Minibinder variants against a RelE/ParE family toxin

A tyrosine on a helix lay at the centre of the binding site on this target, a bacterial RelE/ParE family toxin from a type II toxin-antitoxin system. All structures and binding outcomes here were computed predictions, not measurements.

Target sequence: MPRTTIIFFRTADGEVPFLTWLDELRDTNDRAFTKCLYMVDLLRQFGHELRRPQADSLRDGVYELRTKVGRVNYRVLYGFVGKDVVLVSHGITKEKEVPDKEIDTAVARLALFEQNPKRHTAVDQQAEDKEE

Starting binder, 76 residues: EEKLVKNVYYKIGNYHIFIDIFKGKNNYRVFIYIEYLIDKGSRKFKAIMIERFYPLSLTLDEIIEDAKKIVEEALQ

Computed backbone of the complex, before any changes:
Amino acid sequence: MPRTTIIFFRTADGEVPFLTWLDELRDTNDRAFTKCLYMVDLLRQFGHELRRPQADSLRDGVYELRTKVGRVNYRVLYGFVGKDVVLVSHGITKEKEVPDKEIDTAVARLALFEQNPKRHTAVDQQAEDKEE
Amino acid sequence: EEKLVKNVYYKIGNYHIFIDIFKGKNNYRVFIYIEYLIDKGSRKFKAIMIERFYPLSLTLDEIIEDAKKIVEEALQ
């Protein structure tokens, strides 16, 4: 049973950056898609209890999920927006550290969500259907 | 801090297997992910994670072989 509610950030224009990124992986890299999909499910299961080496804090209330497939690093940036509620900002494909620009984006998205949760909320059908 | 020193991927039928080996100060910490993708389009799946610790005296190959045995037992 899930412990933590996962919300995906939705832009004012209706885009969901994390799901767009994940769907691009689905089309181009089955291994990365599969592993990143389960890493988010671990976040749903463990929430703030998910720790190094699978997750770590960055700054300003932003955290990262960490995984590697082959030689490529994947990161998912997220933050807590309520008791056992996580907002996922977006995913990153990278070879080095997470750029400050990406962390700033996640910080801004947490702030936008706080100002208008209704406008900036998306829920993945996967989160609703992961169990029978 | 634990550092990822090896990551392994392989398939058994429709199961995707990931083995991540992290080297810590006193041991290896290993995460084994066994994932079955039910529907790629809707992102529906089933998965488990198995965690194990190994002494630093083992080689990475020995750890991988034991992890593969654990996977086979889990899929029986």
């Amino acid at each position: 049973m899930p412990r933590t509610t996962i919300i995906f950030f939705r832009t004012a224009d209706g885009e969901v950056p994390f799901l767009t990124w994940l769907d691009e992986l689905r089309d181009t890299n089955d291994r990365a898609f599969t592993k990143c999909l389960y890493m988010v499910d671990l976040l749903r299961q463990f929430g703030h209890e998910l720790r190094r080496p699978q997750a770590d804090s960055l700054r300003d209330g932003v955290y990262e999920l960490r995984t590697k497939v082959g030689r490529v690093n994947y990161r998912v940036l997220y933050g807590f927006v309520g008791k056992d509620v996580v907002l996922v900002s977006h995913g990153i494909t990278k070879e080095k550290e997470v750029p400050d620009k990406e962390i700033d984006t996640a910080v801004a998205r947490l702030a936008l969500f706080e100002q208008n949760p209704k406008r900036h909320t998306a829920v993945d059908q996967q989160a609703e259907d992961k169990e029978e | 801090e634990e550092k990822l020193v090896k990551n392994v991927y392989y398939k058994i039928g429709n199961y995707h297997i990931f083995i991540d080996i992290f080297k810590g100060k006193n041991n290896y910490r290993v995460f084994i992910y066994i994932e079955y993708l039910i529907d790629k389009g809707s992102r529906k799946f089933k998965a488990i994670m198995i965690e194990r610790f190994y002494p630093l005296s083992l080689t990475l190959d020995e750890i991988i072989e034991d992890a593969k045995k654990i996977v086979e037992e889990a899929l029986q």

The binder laid four strands across target Tyr38 and its neighbours Phe33, Leu37 and Leu42, with charged residues around them. Each mutant was compared with the parent, meaning the best design up to that point. Replacements always came in groups, so explanations for single positions are inferences.

1. Phe31Ser + Ala47Phe ranked far worse than the parent. Binder Phe31 had rested against target Pro53 and Gln54, whereas serine only grazed target Tyr38. The new phenylalanine at 47 met target Asp41 and Ala127 instead of Tyr38, and binder Tyr33 lost its hydrogen bond to target Gln54. Both lost packing and misplaced bulk may have contributed.

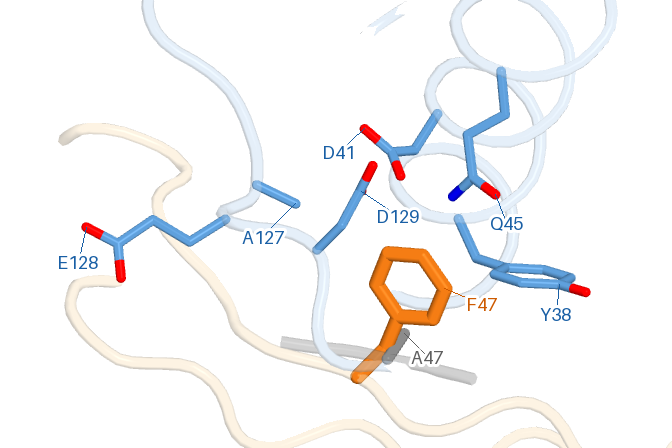
Ala47Phe, with the old side chain gray, the new one orange, and target residues including Tyr38, Asp41 and Ala127 blue. Only one of the repeated predictions is pictured each time, with dashes for its possible hydrogen bonds; the text counts only contacts that most of the models share.

2. Lys44His + Phe45Tyr was predicted to impair binding. Histidine gained a contact with target Glu128, while tyrosine kept the ring's contacts with target Leu37, Tyr38 and Asp41 but lost Gln126. Its hydroxyl may have suited this largely hydrophobic patch poorly.

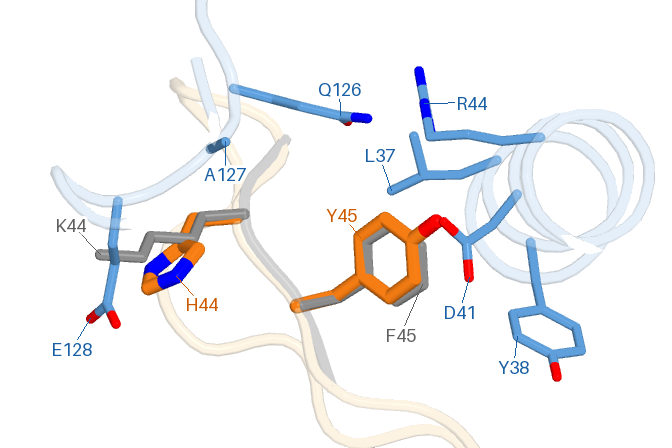
Phe45Tyr and Lys44His with target Leu37, Tyr38, Asp41 and Glu128.

3. Asn7Gln + Lys40Tyr was predicted to destabilize the complex severely. Glutamine preserved the hydrogen bonds to the target backbone at Lys68 and Gly70. Tyrosine stayed against target Arg26 and Phe33 but traded lysine's salt bridge with Asp30 for a hydrogen bond. These modest changes did not explain so large a drop.

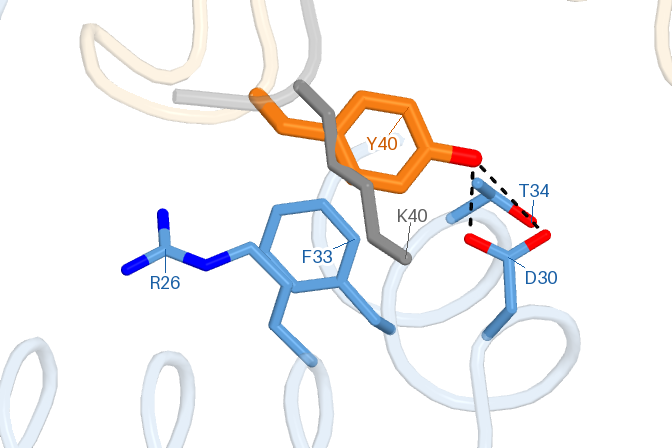
Lys40Tyr beside target Arg26, Asp30 and Phe33.

4. Phe18Ile + Phe31Val ranked far worse, and the binder could not be placed reliably. In the parent, Phe18 had covered target Arg31, Thr34 and Lys35, and Phe31 had covered target Pro53 and Gln54. Smaller, branched side chains probably could not span those surfaces.

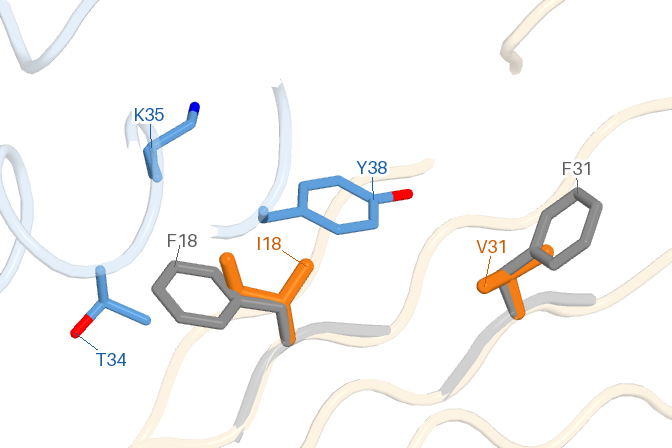
Phe18Ile and Phe31Val near target Thr34, Lys35 and Tyr38, with the old binder superimposed on the new pose.

5. With Asn7Tyr + Glu35Thr, the design ranked worse. Tyrosine hydrogen-bonded to the backbone of target Gly70 but lost asparagine's bond to Lys68. Threonine kept the contact with target Thr34 and added Tyr38. The target loop may have accommodated a short amide better than a ring.

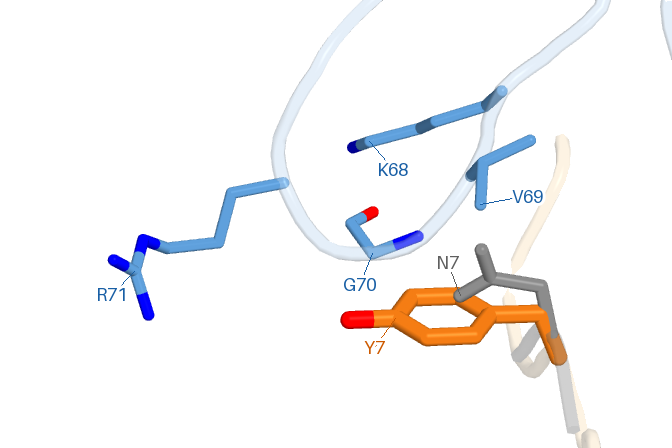
Asn7Tyr beside target Lys68, Val69 and Gly70.

6. Leu37Thr + Ser42Leu was predicted to impair binding greatly, leaving no trustworthy model of the complex. Binder Leu37 had leaned on target Phe33, while binder Ser42 had hardly reached target Gln126. Losing hydrophobic cover over the target's ring was a plausible cause.

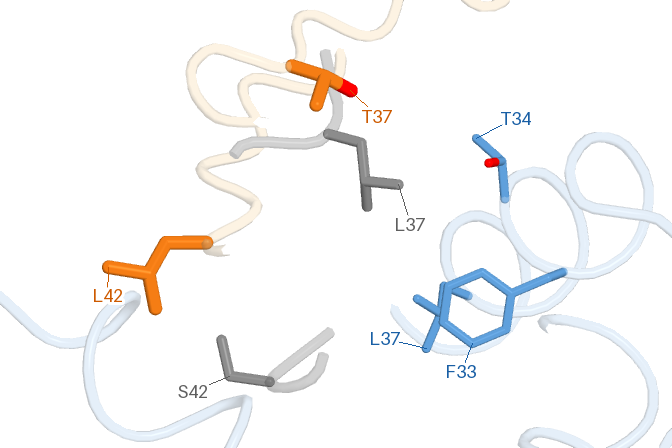
Leu37Thr and Ser42Leu with target Phe33, Thr34 and Leu37.

7. Gly41Arg + Phe45Leu was predicted to improve binding, and this mutant became the parent. Arginine made the same backbone hydrogen bond to target Arg26 as glycine had. Leucine retained target Leu37 and Tyr38 while giving up Asp41 and Gln126, suggesting that an aliphatic side chain fitted the hydrophobic patch without crowding its polar rim.

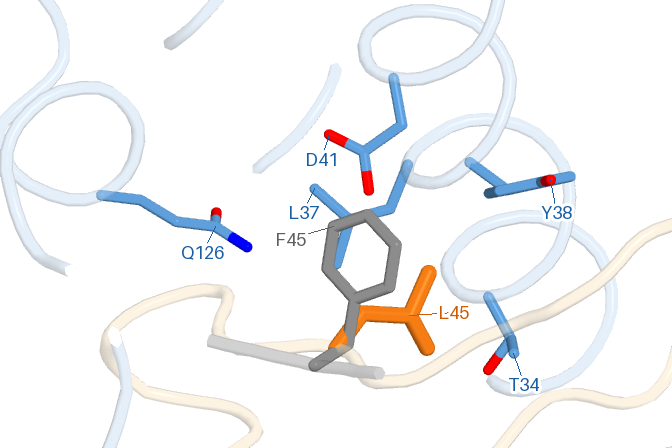
Phe45Leu with target Leu37, Tyr38, Asp41 and Gln126.

8. Ser42Lys + Ala47Gly ranked better and was carried forward. Unlike serine, lysine lay firmly against target Gln126, and its backbone hydrogen-bonded to that of target Ala127. Glycine gave up most of alanine's contact with target Tyr38, and binder Phe18 gained target Val69. A better anchored loop, or more room beside the central tyrosine, could account for the gain.

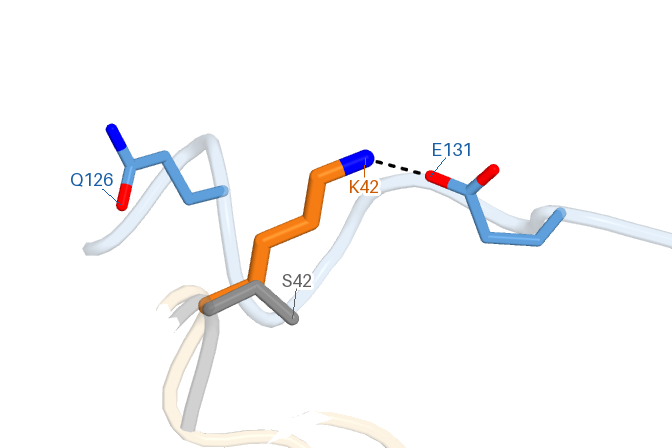
Ser42Lys with target Gln126 and Glu131.

9. Leu45Ser + Gly47Met was predicted to destabilize the complex. Serine surrendered nearly all of leucine's packing against target Leu37 and Tyr38. Methionine reached target Tyr38, Asp41 and Leu42, but binder Phe18 lost target Arg31 and Val69. The added contacts apparently did not repay those losses.

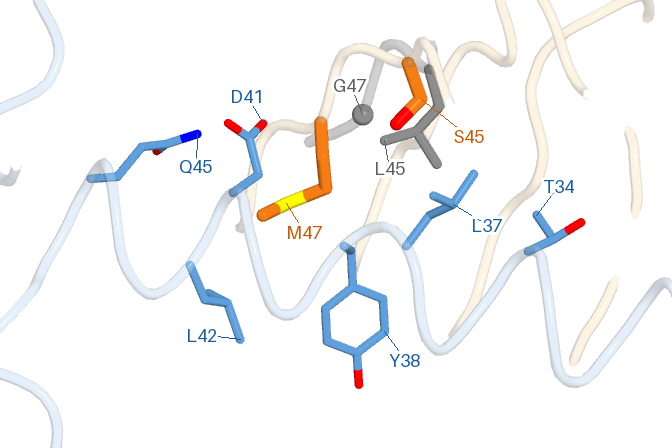
Gly47Met and Leu45Ser with target Leu37, Tyr38, Asp41 and Leu42.

10. Lys42Asn + Leu45Val ranked about level with the parent, which was retained. Asparagine preserved the contact with target Gln126 and the backbone bond to Ala127, and valine still touched target Leu37 and Tyr38. Neither lysine's charge nor leucine's extra length seemed essential.

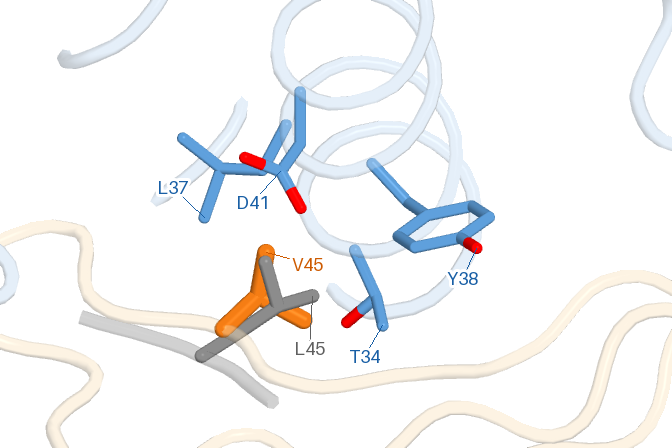
Leu45Val beside target Leu37 and Tyr38.

11. Leu4Glu + Glu35Ile + Met49Ile was predicted to stabilize the complex and became the parent. Binder Glu4 stayed against target Lys68, and binder Ile49 kept target Leu42 but lost a backbone hydrogen bond to Tyr38. Binder Ile35 met target Thr34 and Tyr38, as glutamate had. The contacts showed no obvious gain, though removing a partly buried charge at 35 may have lowered the cost of shedding water.

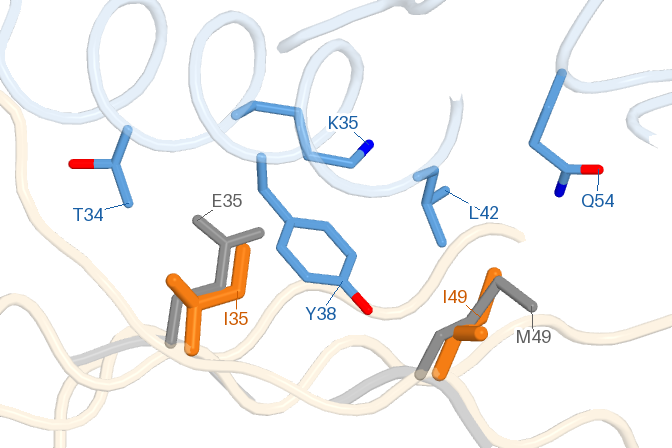
Met49Ile and Glu35Ile with target Thr34, Tyr38 and Leu42.

12. Glu1Asp + Asp20Glu + Ile49Met left predicted binding about the same and was not kept. Binder positions 1 and 20 held their salt bridges to target Arg52 and Lys35, respectively, and Glu20 added a hydrogen bond to target Thr67. Methionine restored the backbone bond to target Tyr38. The extra bonds brought no net advantage.

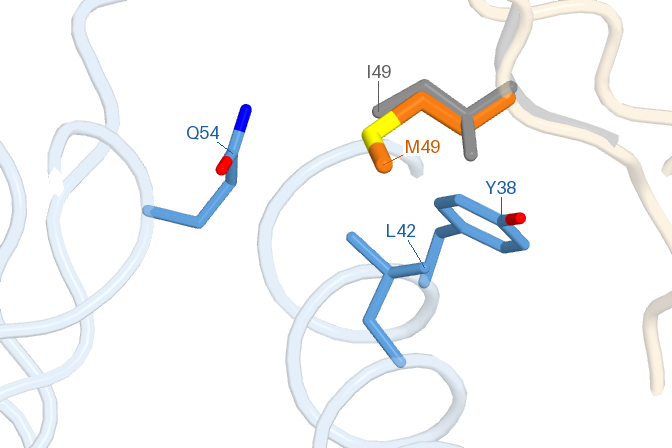
Ile49Met with target Tyr38, Leu42 and Gln54.

13. After Glu4Ser + Arg41Gln, the ranking was essentially unchanged, and the parent stayed. Serine largely withdrew from target Lys68, while glutamine kept the backbone bond to target Arg26 and added packing there. This hinted that the earlier gains owed little to binder Glu4 or Arg41.

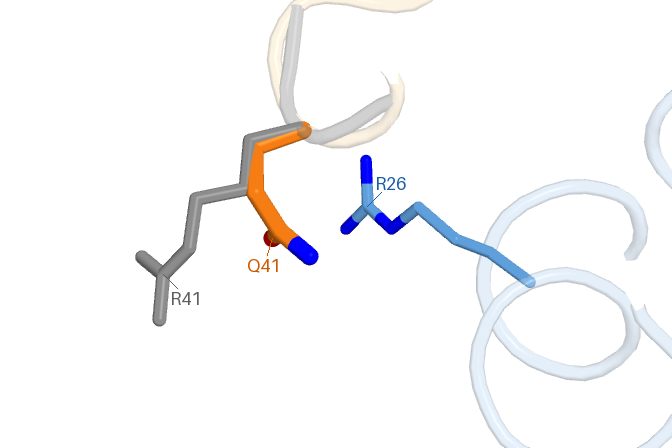
Arg41Gln beside target Arg26.

14. Glu1Asp + Leu37Tyr + Leu45Tyr ranked worse. The tyrosines kept the leucines' contacts and added hydrogen bonds to target Thr34 and Asp41. However, the binder lost its salt bridge to target Arg52, along with hydrogen bonds from Tyr33 to target Gln54 and from Lys40 to target Arg26. The larger rings may have shifted the sheet.

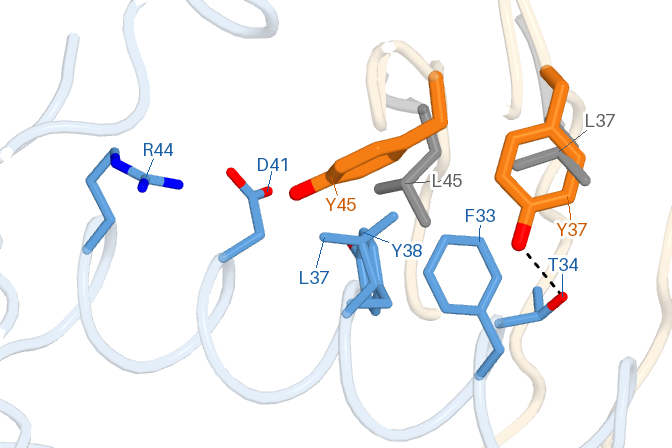
Leu45Tyr and Leu37Tyr with target Phe33, Thr34, Tyr38 and Asp41.

15. Tyr9Asp + Ile35Leu + Lys40Trp made little difference to predicted binding and was set aside. Aspartate formed a salt bridge with target Arg31, where tyrosine had only packed, and leucine reproduced isoleucine's contacts. Tryptophan stayed on target Arg26 and Phe33 without the salt bridge to Asp30, which binder Lys11 took over, perhaps compensating.

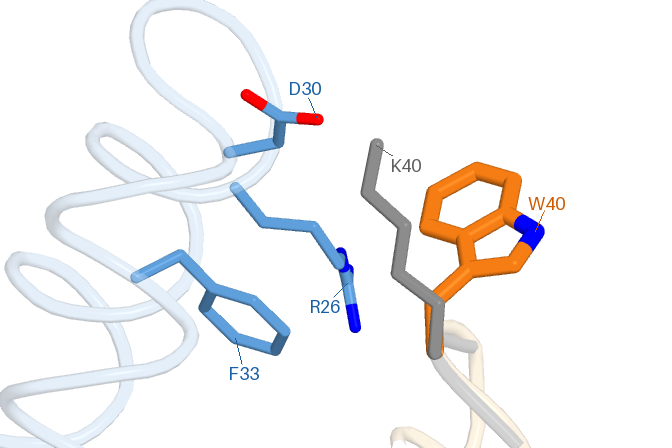
Lys40Trp with target Arg26, Asp30 and Phe33.

16. His16Asp + Lys40Glu ranked alongside the parent and did not replace it. Aspartate still touched target Thr34. Glutamate lost the salt bridge to target Asp30 but remained against Arg26 and Phe33. This tolerance of charge reversal suggested that Asn7Gln was the likelier liability in mutant 3, although the parents differed.

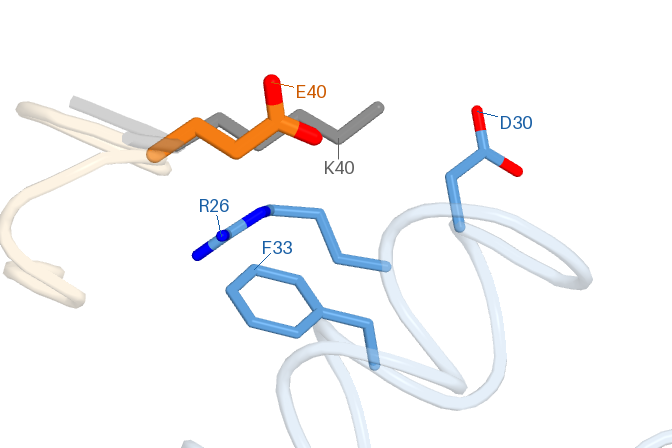
Lys40Glu near target Arg26, Asp30 and Phe33.

17. Asn7Asp + Asp20Phe was predicted to impair binding. Aspartate, lacking the amide's hydrogen bond donor, lost the bond to the backbone of target Gly70. Phenylalanine exchanged the salt bridge with target Lys35 for packing against Lys35 and Lys68. Either lost polar interaction could have been responsible.

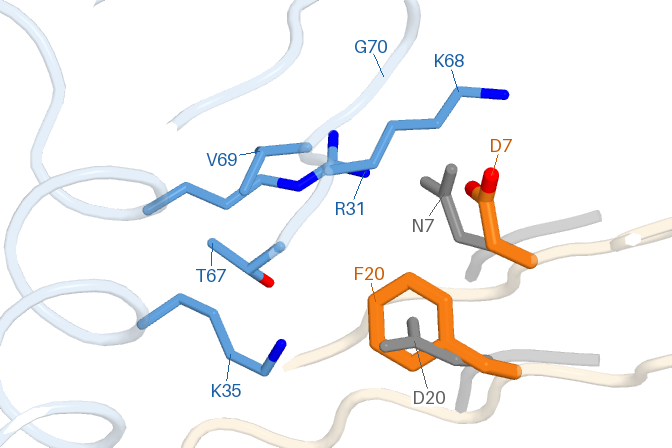
Asp20Phe and Asn7Asp with target Lys35, Lys68 and Gly70.

The best design overall was mutant 11, which ranked far better than the start and had a confidently predicted interface. It carried Leu4Glu + Glu35Ile + Gly41Arg + Ser42Lys + Phe45Leu + Ala47Gly + Met49Ile.

Final binder: EEKEVKNVYYKIGNYHIFIDIFKGKNNYRVFIYIIYLIDKRKRKLKGIIIERFYPLSLTLDEIIEDAKKIVEEALQ

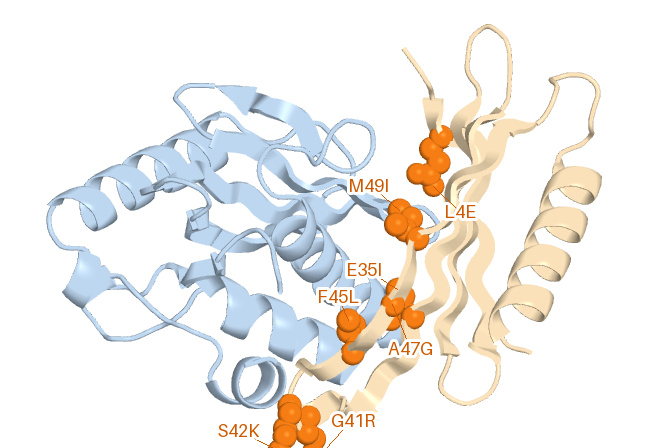
The final complex, with the target pale blue, the binder pale orange, and side chains that differ from the start as orange spheres.

The predictions favored a closely fitted hydrophobic face around target Tyr38. On the binder, that meant leucine or valine at 45, isoleucine or leucine at 35, isoleucine or methionine at 49, and a very small residue at 47. The better designs also kept binder Leu37 against target Phe33, and the aromatic rings of binder Phe18 and Phe31. At the edge, they kept binder Asn7 on the target backbone and an acid at 20 facing target Lys35. Binder Tyr33 and Arg43 made broad contacts but were never varied, while positions 4, 9, 16 and 40 to 42 accepted some quite different side chains.

The predictions disfavored mutants that shrank binder Phe18 or Phe31, replaced Asn7, removed the acid at 20, put bulk at 47, or placed tyrosine or a small polar residue at 37 or 45. Around the target's central tyrosine, they appeared to reward nonpolar side chains of suitable size more than additional hydrogen bonds.